Designing a minibinder against a DUF3219 family protein

The site on this DUF3219 family protein from Bacillaceae spans one face of a helix and the strands and loops beside it. It mixes tyrosine rings and aliphatic side chains with serine, threonine and histidine. A binder has to cover the greasy parts while finding partners for the polar groups it shields from water.

Target sequence: MKIRINGHVFEGKKVEILEADDKKQVAFSFDVTSETYHDVTALLYKNDFQVDIPDASLSFQATILAYSTSTTNLYEKGNTSEFYVKLGEK

Starting design: SVEDLKKELRKLVIEKVKKLGDLDEAIEEVVRLVRRIKSLYSSPEDARESVKNVFDAAFEELKKSGVFEDPKYADFFFSIEGAVLQVLLQ

Predicted starting complex, target first:
């Protein structure tokens, strides 16, 4: 499922879309490589996102509610690390 | 001063990554300094941008040194930055 965050497109895995108190939440995982890792963390520093999920017809502004990354290493080329992020509507 | 603390943070991150020592110890020392820098900003966004600029500079210096050709060093750097990002998002 494609998830756009500030114009950057991610291929979300295990996408969970929730609603609490009329506010949207989306949680998902996506893969990064050692070549893309820094660009992804640079994006997350913003903590102010326009989230678009075309397949679910969702568009909302969000902040990070939860974030984690796999500690599994990137020590071999071609390996990916998995980011988990949960975004909550402002 | 904020500028002095930022210079100290850049040097500390580079030193810890090049040493490739105890990750938990490195995170503790880096996070302690990041919390000091964060306390000097009233805006969480400005604190995040300030720390991001330090990590960007450290990343480029480490990349130019060639140390990231061994992926263990890149994993060490990103583990530290991941912990720092969690502090900045609190």

The 90-residue binder meets the target through helices 3 and 4. Every edit refers to a binder position, and each trial is compared with the working design, the best so far. All structures and binding outcomes here come from computation, not from measurement.

Trial 1 combines R48Q, F55I, D75N and E81Q, and computed binding goes down. In the working design, R48 hydrogen-bonds to the backbone of target Y45, E81 also bonds to that tyrosine, F55 grazes it, and D75 rests on target L74. The variant cannot be placed reliably, so its contacts are unknown. Removing three charges while disturbing the surroundings of Y45 may be too much, but no single edit can be blamed.

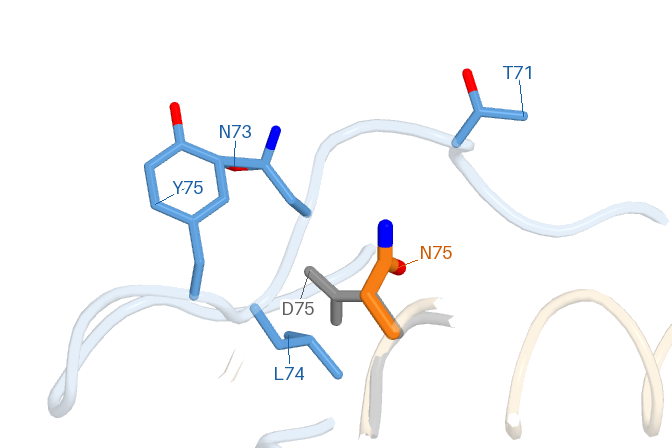
D75N near target T71, L74 and Y75, with the variant overlaid on the earlier pose, the old side chain gray, the new one orange and target residues blue. These views use one predicted model apiece and draw its polar contacts as dashes; the discussion ignores those that don't recur across predictions.

Trial 2, D56R with L89K, is disfavored by the calculation. D56 on helix 3 accepts a hydrogen bond from target H38, a role arginine cannot fill. L89, at the end of helix 4, lies against target N47 and I64, where lysine would bring charge to a partly nonpolar patch. Either could explain why no dependable complex emerges.

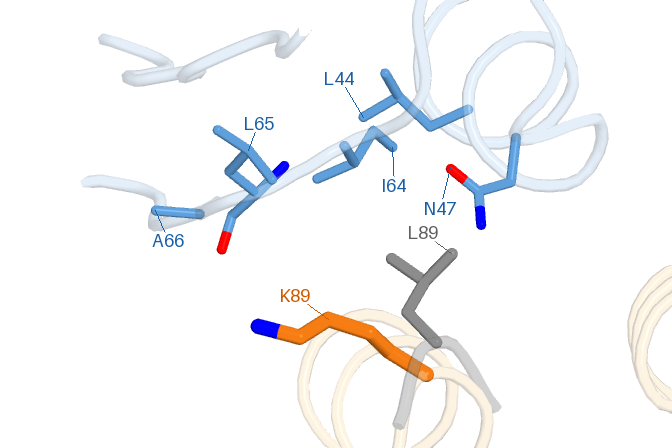
L89K beside target L44, N47 and I64, with the variant superimposed on the earlier pose.

With R48G, F78L, V84A and L89V in trial 3, predicted binding is reduced. Every edit shrinks a side chain. R48 and, marginally, V84 contact target Y45, F78 covers target Y37 and H38, and L89 reaches target I64. Lost surface is a plausible cause, though the variant's position is too uncertain to confirm it.

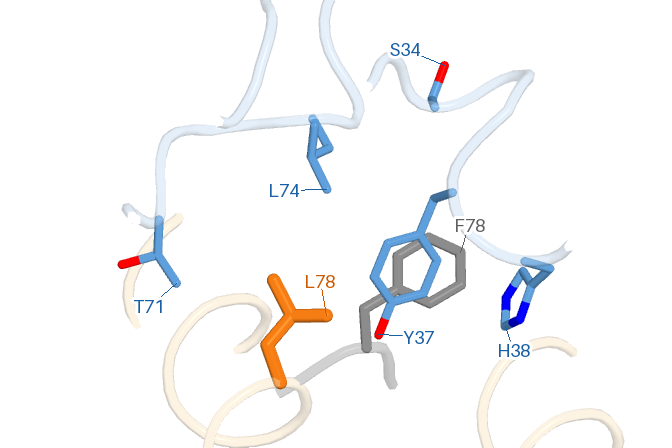
F78L with target S34, Y37 and H38.

Trial 4 pairs P71I with L85Y, and computed binding drops. P71 starts helix 4 against target Y75, while L85 nestles among target L44, Y45 and Y67. A rigid tyrosine may not fit where the branched leucine does, but the model settles on no arrangement that could show this.

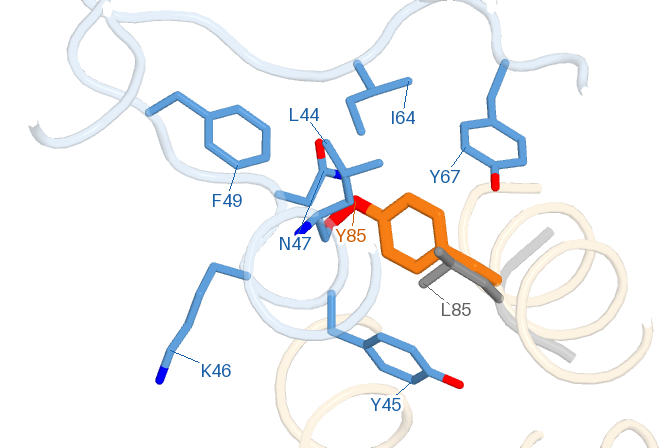
L85Y among target L44, Y45 and Y67.

The calculation disfavors R48H and L88V in trial 5. Both original residues lean on target Y45. Histidine is probably too short to reproduce arginine's backbone hydrogen bond, and valine is less comfortable in a helix than leucine. The binding geometry is left unresolved.

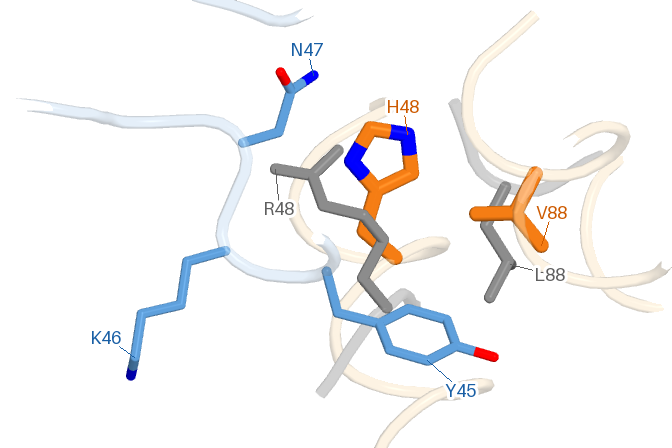
R48H and L88V around target Y45, K46 and N47.

In trial 6, P71T and L85M reduce predicted binding, again without a trustworthy pose. Methionine keeps position 85 nonpolar, so greasiness alone may not suffice between target L44, Y45 and Y67. However, both trials at this position so far also remove P71 from beside target Y75, and the two effects cannot be separated.

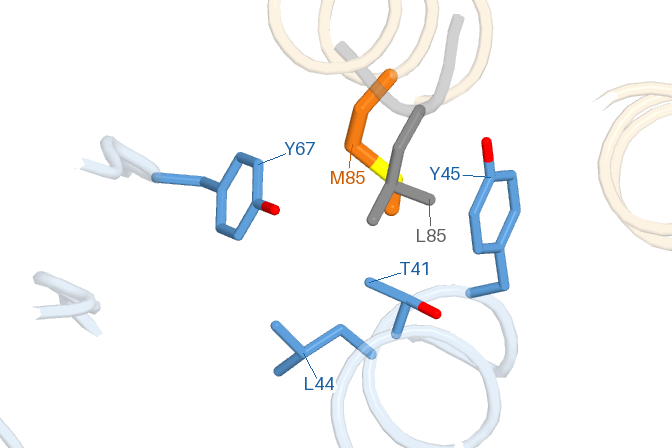
L85M near target T41, L44, Y45 and Y67.

Trial 7 introduces K52A and E81S, and computed binding is essentially unchanged. A52 still touches target Y45 but loses lysine's contact with target A42. S81 gives up glutamate's hydrogen bond to Y45 and only brushes that residue and target T41. Neither long, charged side chain seems essential, at least when both go together. The working design stays as it is.

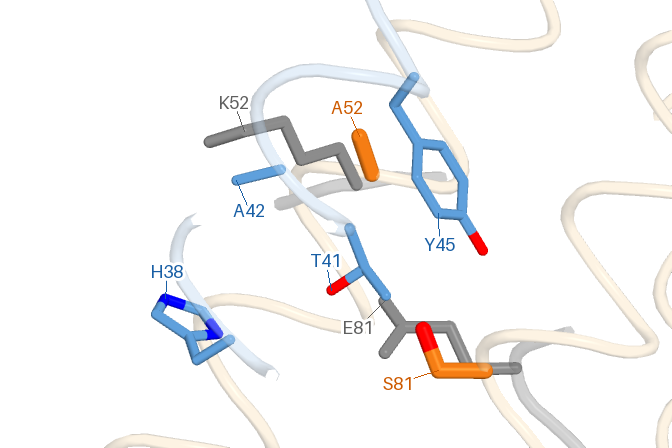
K52A and E81S facing target T41, A42 and Y45.

Trial 8 makes S79E and E81D, and predicted binding is improved. S79 had no lasting contact, whereas E79 reaches target T71 on a strand and hydrogen-bonds to it. The shorter D81 keeps the bond to target Y45 and adds one to target T41. Both carboxylates thus find hydroxyl partners, which may explain the gain. Elsewhere, binder F77 settles against target H38 and Q86 gains a backbone hydrogen bond with target Y67. Both edits enter the working design.

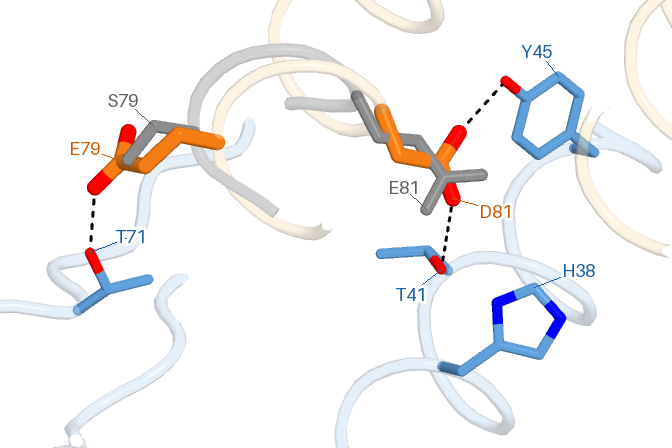
S79E and E81D with target T41, Y45 and T71.

F55Y and F78L, in trial 9, send computed binding sharply down. F55 sits at the fringe of target H38 and Y45, where an added hydroxyl might lack room or a partner. F78 spreads over target S34, Y37 and H38, and leucine would cover less while offering no hydrogen bond. With no credible placement for the variant, both explanations remain guesses.

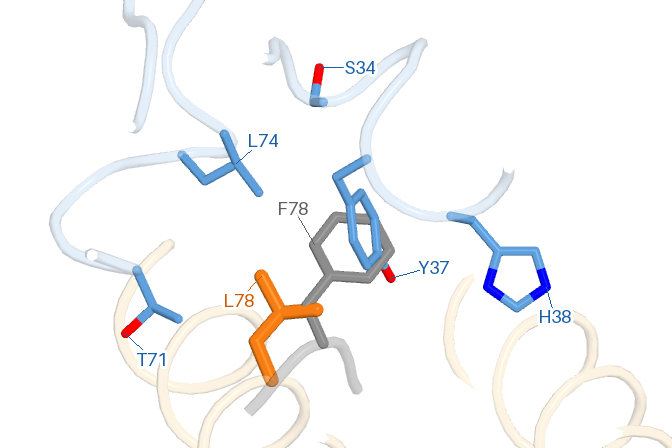
F78L opposite target S34, Y37 and H38.

Trial 10 brings R48Y, F77Y, L85V and L89K, which the calculation strongly disfavors. R48 now bonds to the backbone of target Y45 and K46, F77 rests on target H38, and the two leucines cover the patch around target L44, I64 and Y67. The edits alter all of these at once, and the complex is no longer well defined.

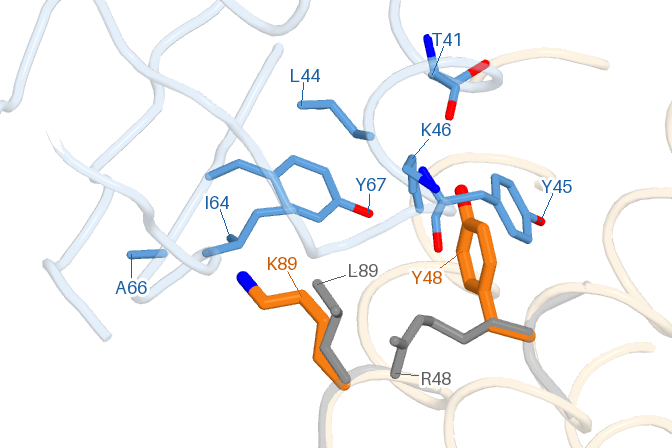
R48Y and L89K near target Y45, K46, I64 and Y67, with the variant laid over the earlier pose.

Trial 11 swaps R48K and K52R, and predicted binding is greatly reduced. The net charge is the same, which points to shape or hydrogen-bond geometry. Lysine lacks the broad, flat guanidinium with which R48 can engage the backbone of target Y45 and K46. Arginine at 52 may also be awkward over target A42 and Y45. No convincing pose is available to decide between them.

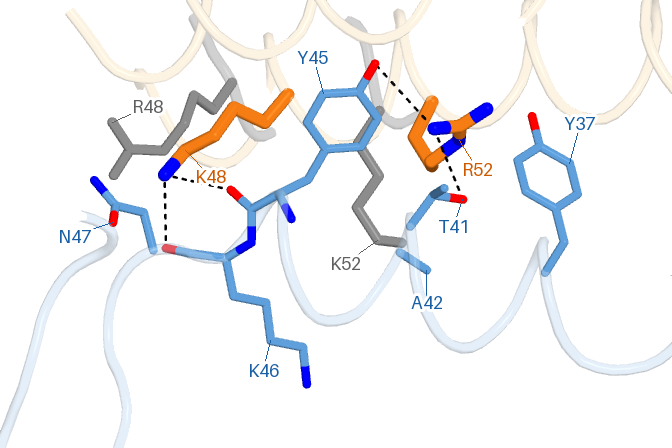
R48K and K52R beside target A42, Y45, K46 and N47.

With R48K, V51I, F59L and G82N in trial 12, computed binding falls steeply and the binder's placement is unclear. Besides replacing R48, the edits enlarge V51 at the edge of target Y45 and take the F59 ring off target H38. G82 lies close enough to target Y67 for a backbone hydrogen bond, so a side chain there could crowd the interface.

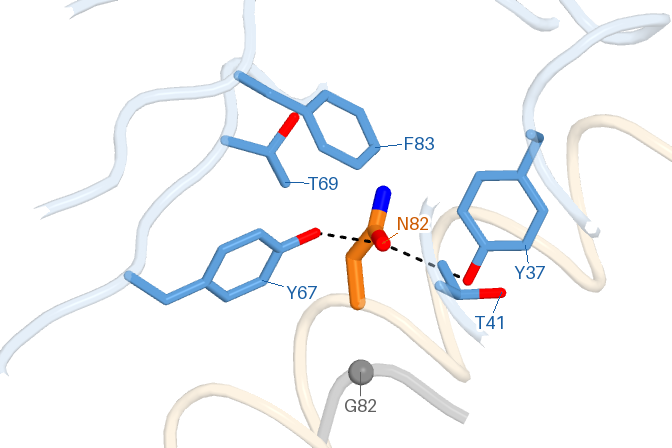
G82N near target Y37, T41 and Y67.

Trial 13, F78Y with D81L, is heavily disfavored by the calculation. Tyrosine lengthens the ring lying against target S34, Y37 and H38. Leucine cannot make the hydrogen bonds of D81 to target T41 and Y45, and might bury their hydroxyls unpaired. The modelled complex is too doubtful to check this.

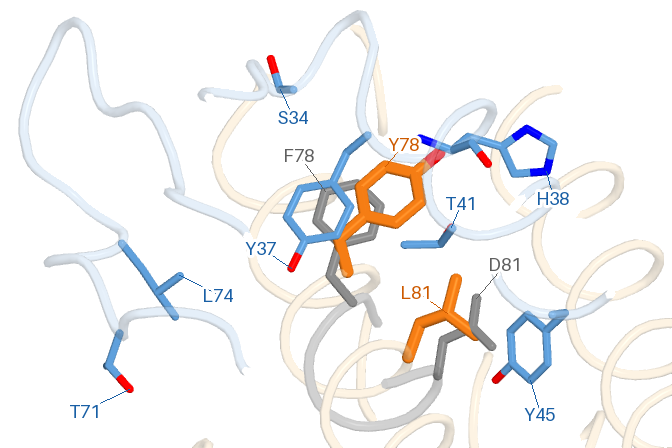
F78Y and D81L along target Y37, H38, T41 and Y45.

Trial 14 combines F59S with D81L, and predicted binding is much reduced. Serine removes the aromatic cover from target H38, while leucine again displaces the carboxylate beside target T41 and Y45. No reliable pose results. D81L is common to this trial and the previous one, which casts suspicion on it without isolating it.

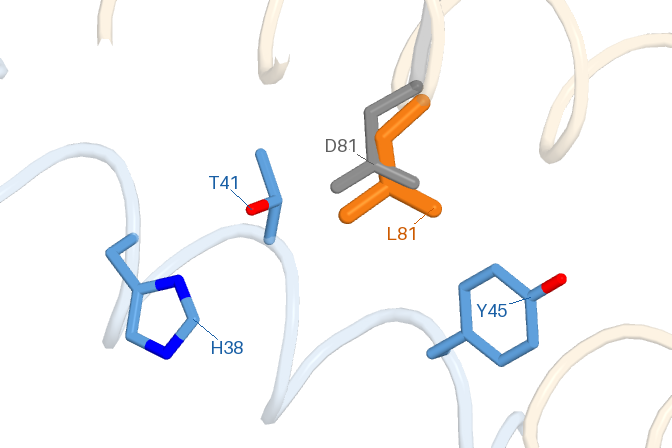
D81L facing target H38, T41 and Y45.

Trial 15 makes A74Y, F78N, Q86K and L88A, and computed binding goes up substantially. A74 had no consistent contact, but Y74 lies against target S34 and E35. N78 stays on target Y37 and trades phenylalanine's broader coverage for a hydrogen bond to the backbone of target S34. This suggests that a compact polar group suits the start of the target helix. K86 remains against target Y67 without glutamine's hydrogen bonds, and A88 still touches target Y45.

The neighbors adjust too. Binder D75 bonds to target S34, and D81 exchanges its bond to target Y45 for one to H38. The credit cannot be divided among the four edits, and all are carried forward.

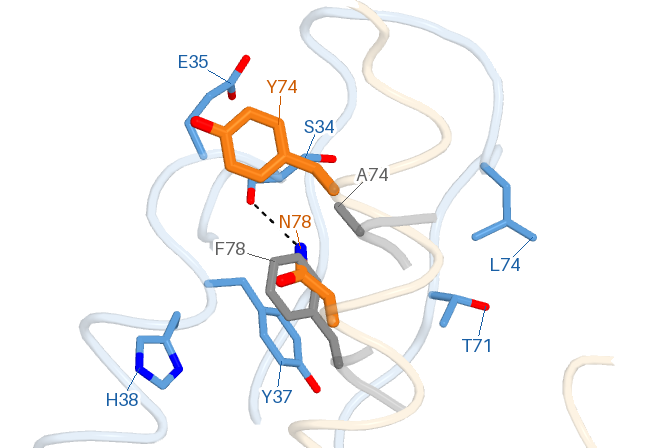
A74Y and F78N with target S34, E35, Y37 and H38.

In trial 16, K52L and Y74L improve predicted binding by a wide margin. L52 contacts target A42 and Y45 as lysine did, plausibly covering the methyl group and ring without the cost of shielding a charge. Binder L74 keeps target S34 but lets go of E35. Nearby, binder D75 gains a hydrogen bond to target N79, F76 meets target Y75, and N78 adds a backbone hydrogen bond with target Y37, while E79 packs less against target T71. The contacts do not reveal which edit matters more. Both are kept.

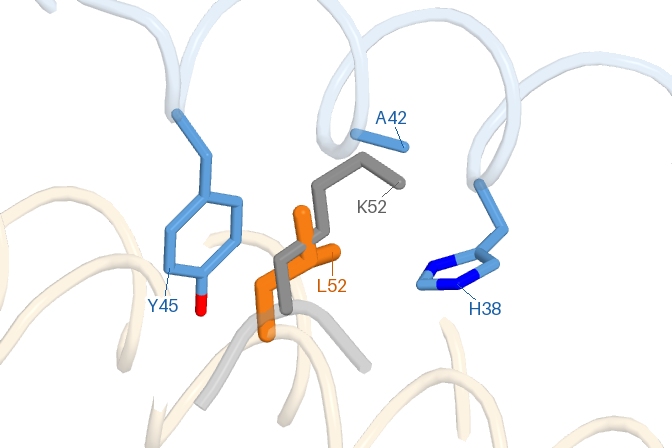
K52L against target H38, A42 and Y45.

This is the best design overall, with a confidently modelled interface and far better predicted binding than the start. Its net edits are K52L, A74L, F78N, S79E, E81D, Q86K and L88A.

Final design: SVEDLKKELRKLVIEKVKKLGDLDEAIEEVVRLVRRIKSLYSSPEDARESVLNVFDAAFEELKKSGVFEDPKYLDFFNEIDGAVLKVALQ

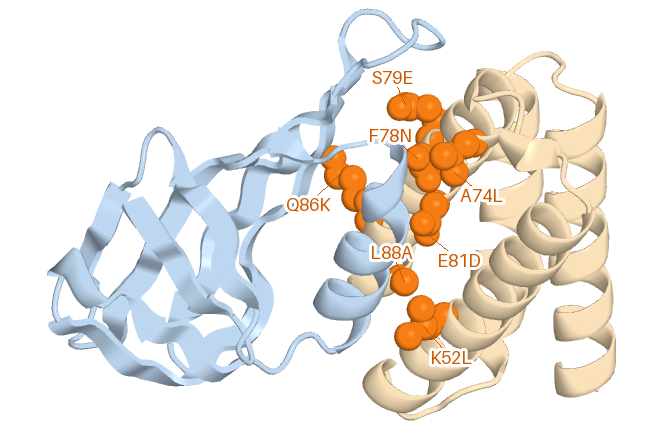
The whole final complex, with the target pale blue, the binder pale orange and side chains that differ from the start as orange spheres.

The predictions favor a binder that surrounds target Y45 with mostly nonpolar side chains: V51, L52, L85 and a small A88. Arginine at 48 bonds to that tyrosine's backbone, and every variant replacing it is disfavored. Leucines at 85 and 89 cover the patch formed by target L44, I64 and Y67, with glycine at 82 allowing a close approach.

Toward the start of the target helix, the favored chemistry is more polar. Binder D56 and D81 hydrogen-bond to target H38, which F59 and F77 flank, and D81 also bonds to target T41. Binder D75 and N78 engage target S34, with leucine at 74 alongside, while E79 reaches target T71.

The calculations argue against leucine at 81, leucine or tyrosine at 78, positive charge at 56 or 89, and loss of the ring at 59. Because edits always come in groups, these cautions describe disfavored combinations and are less certain for any one position.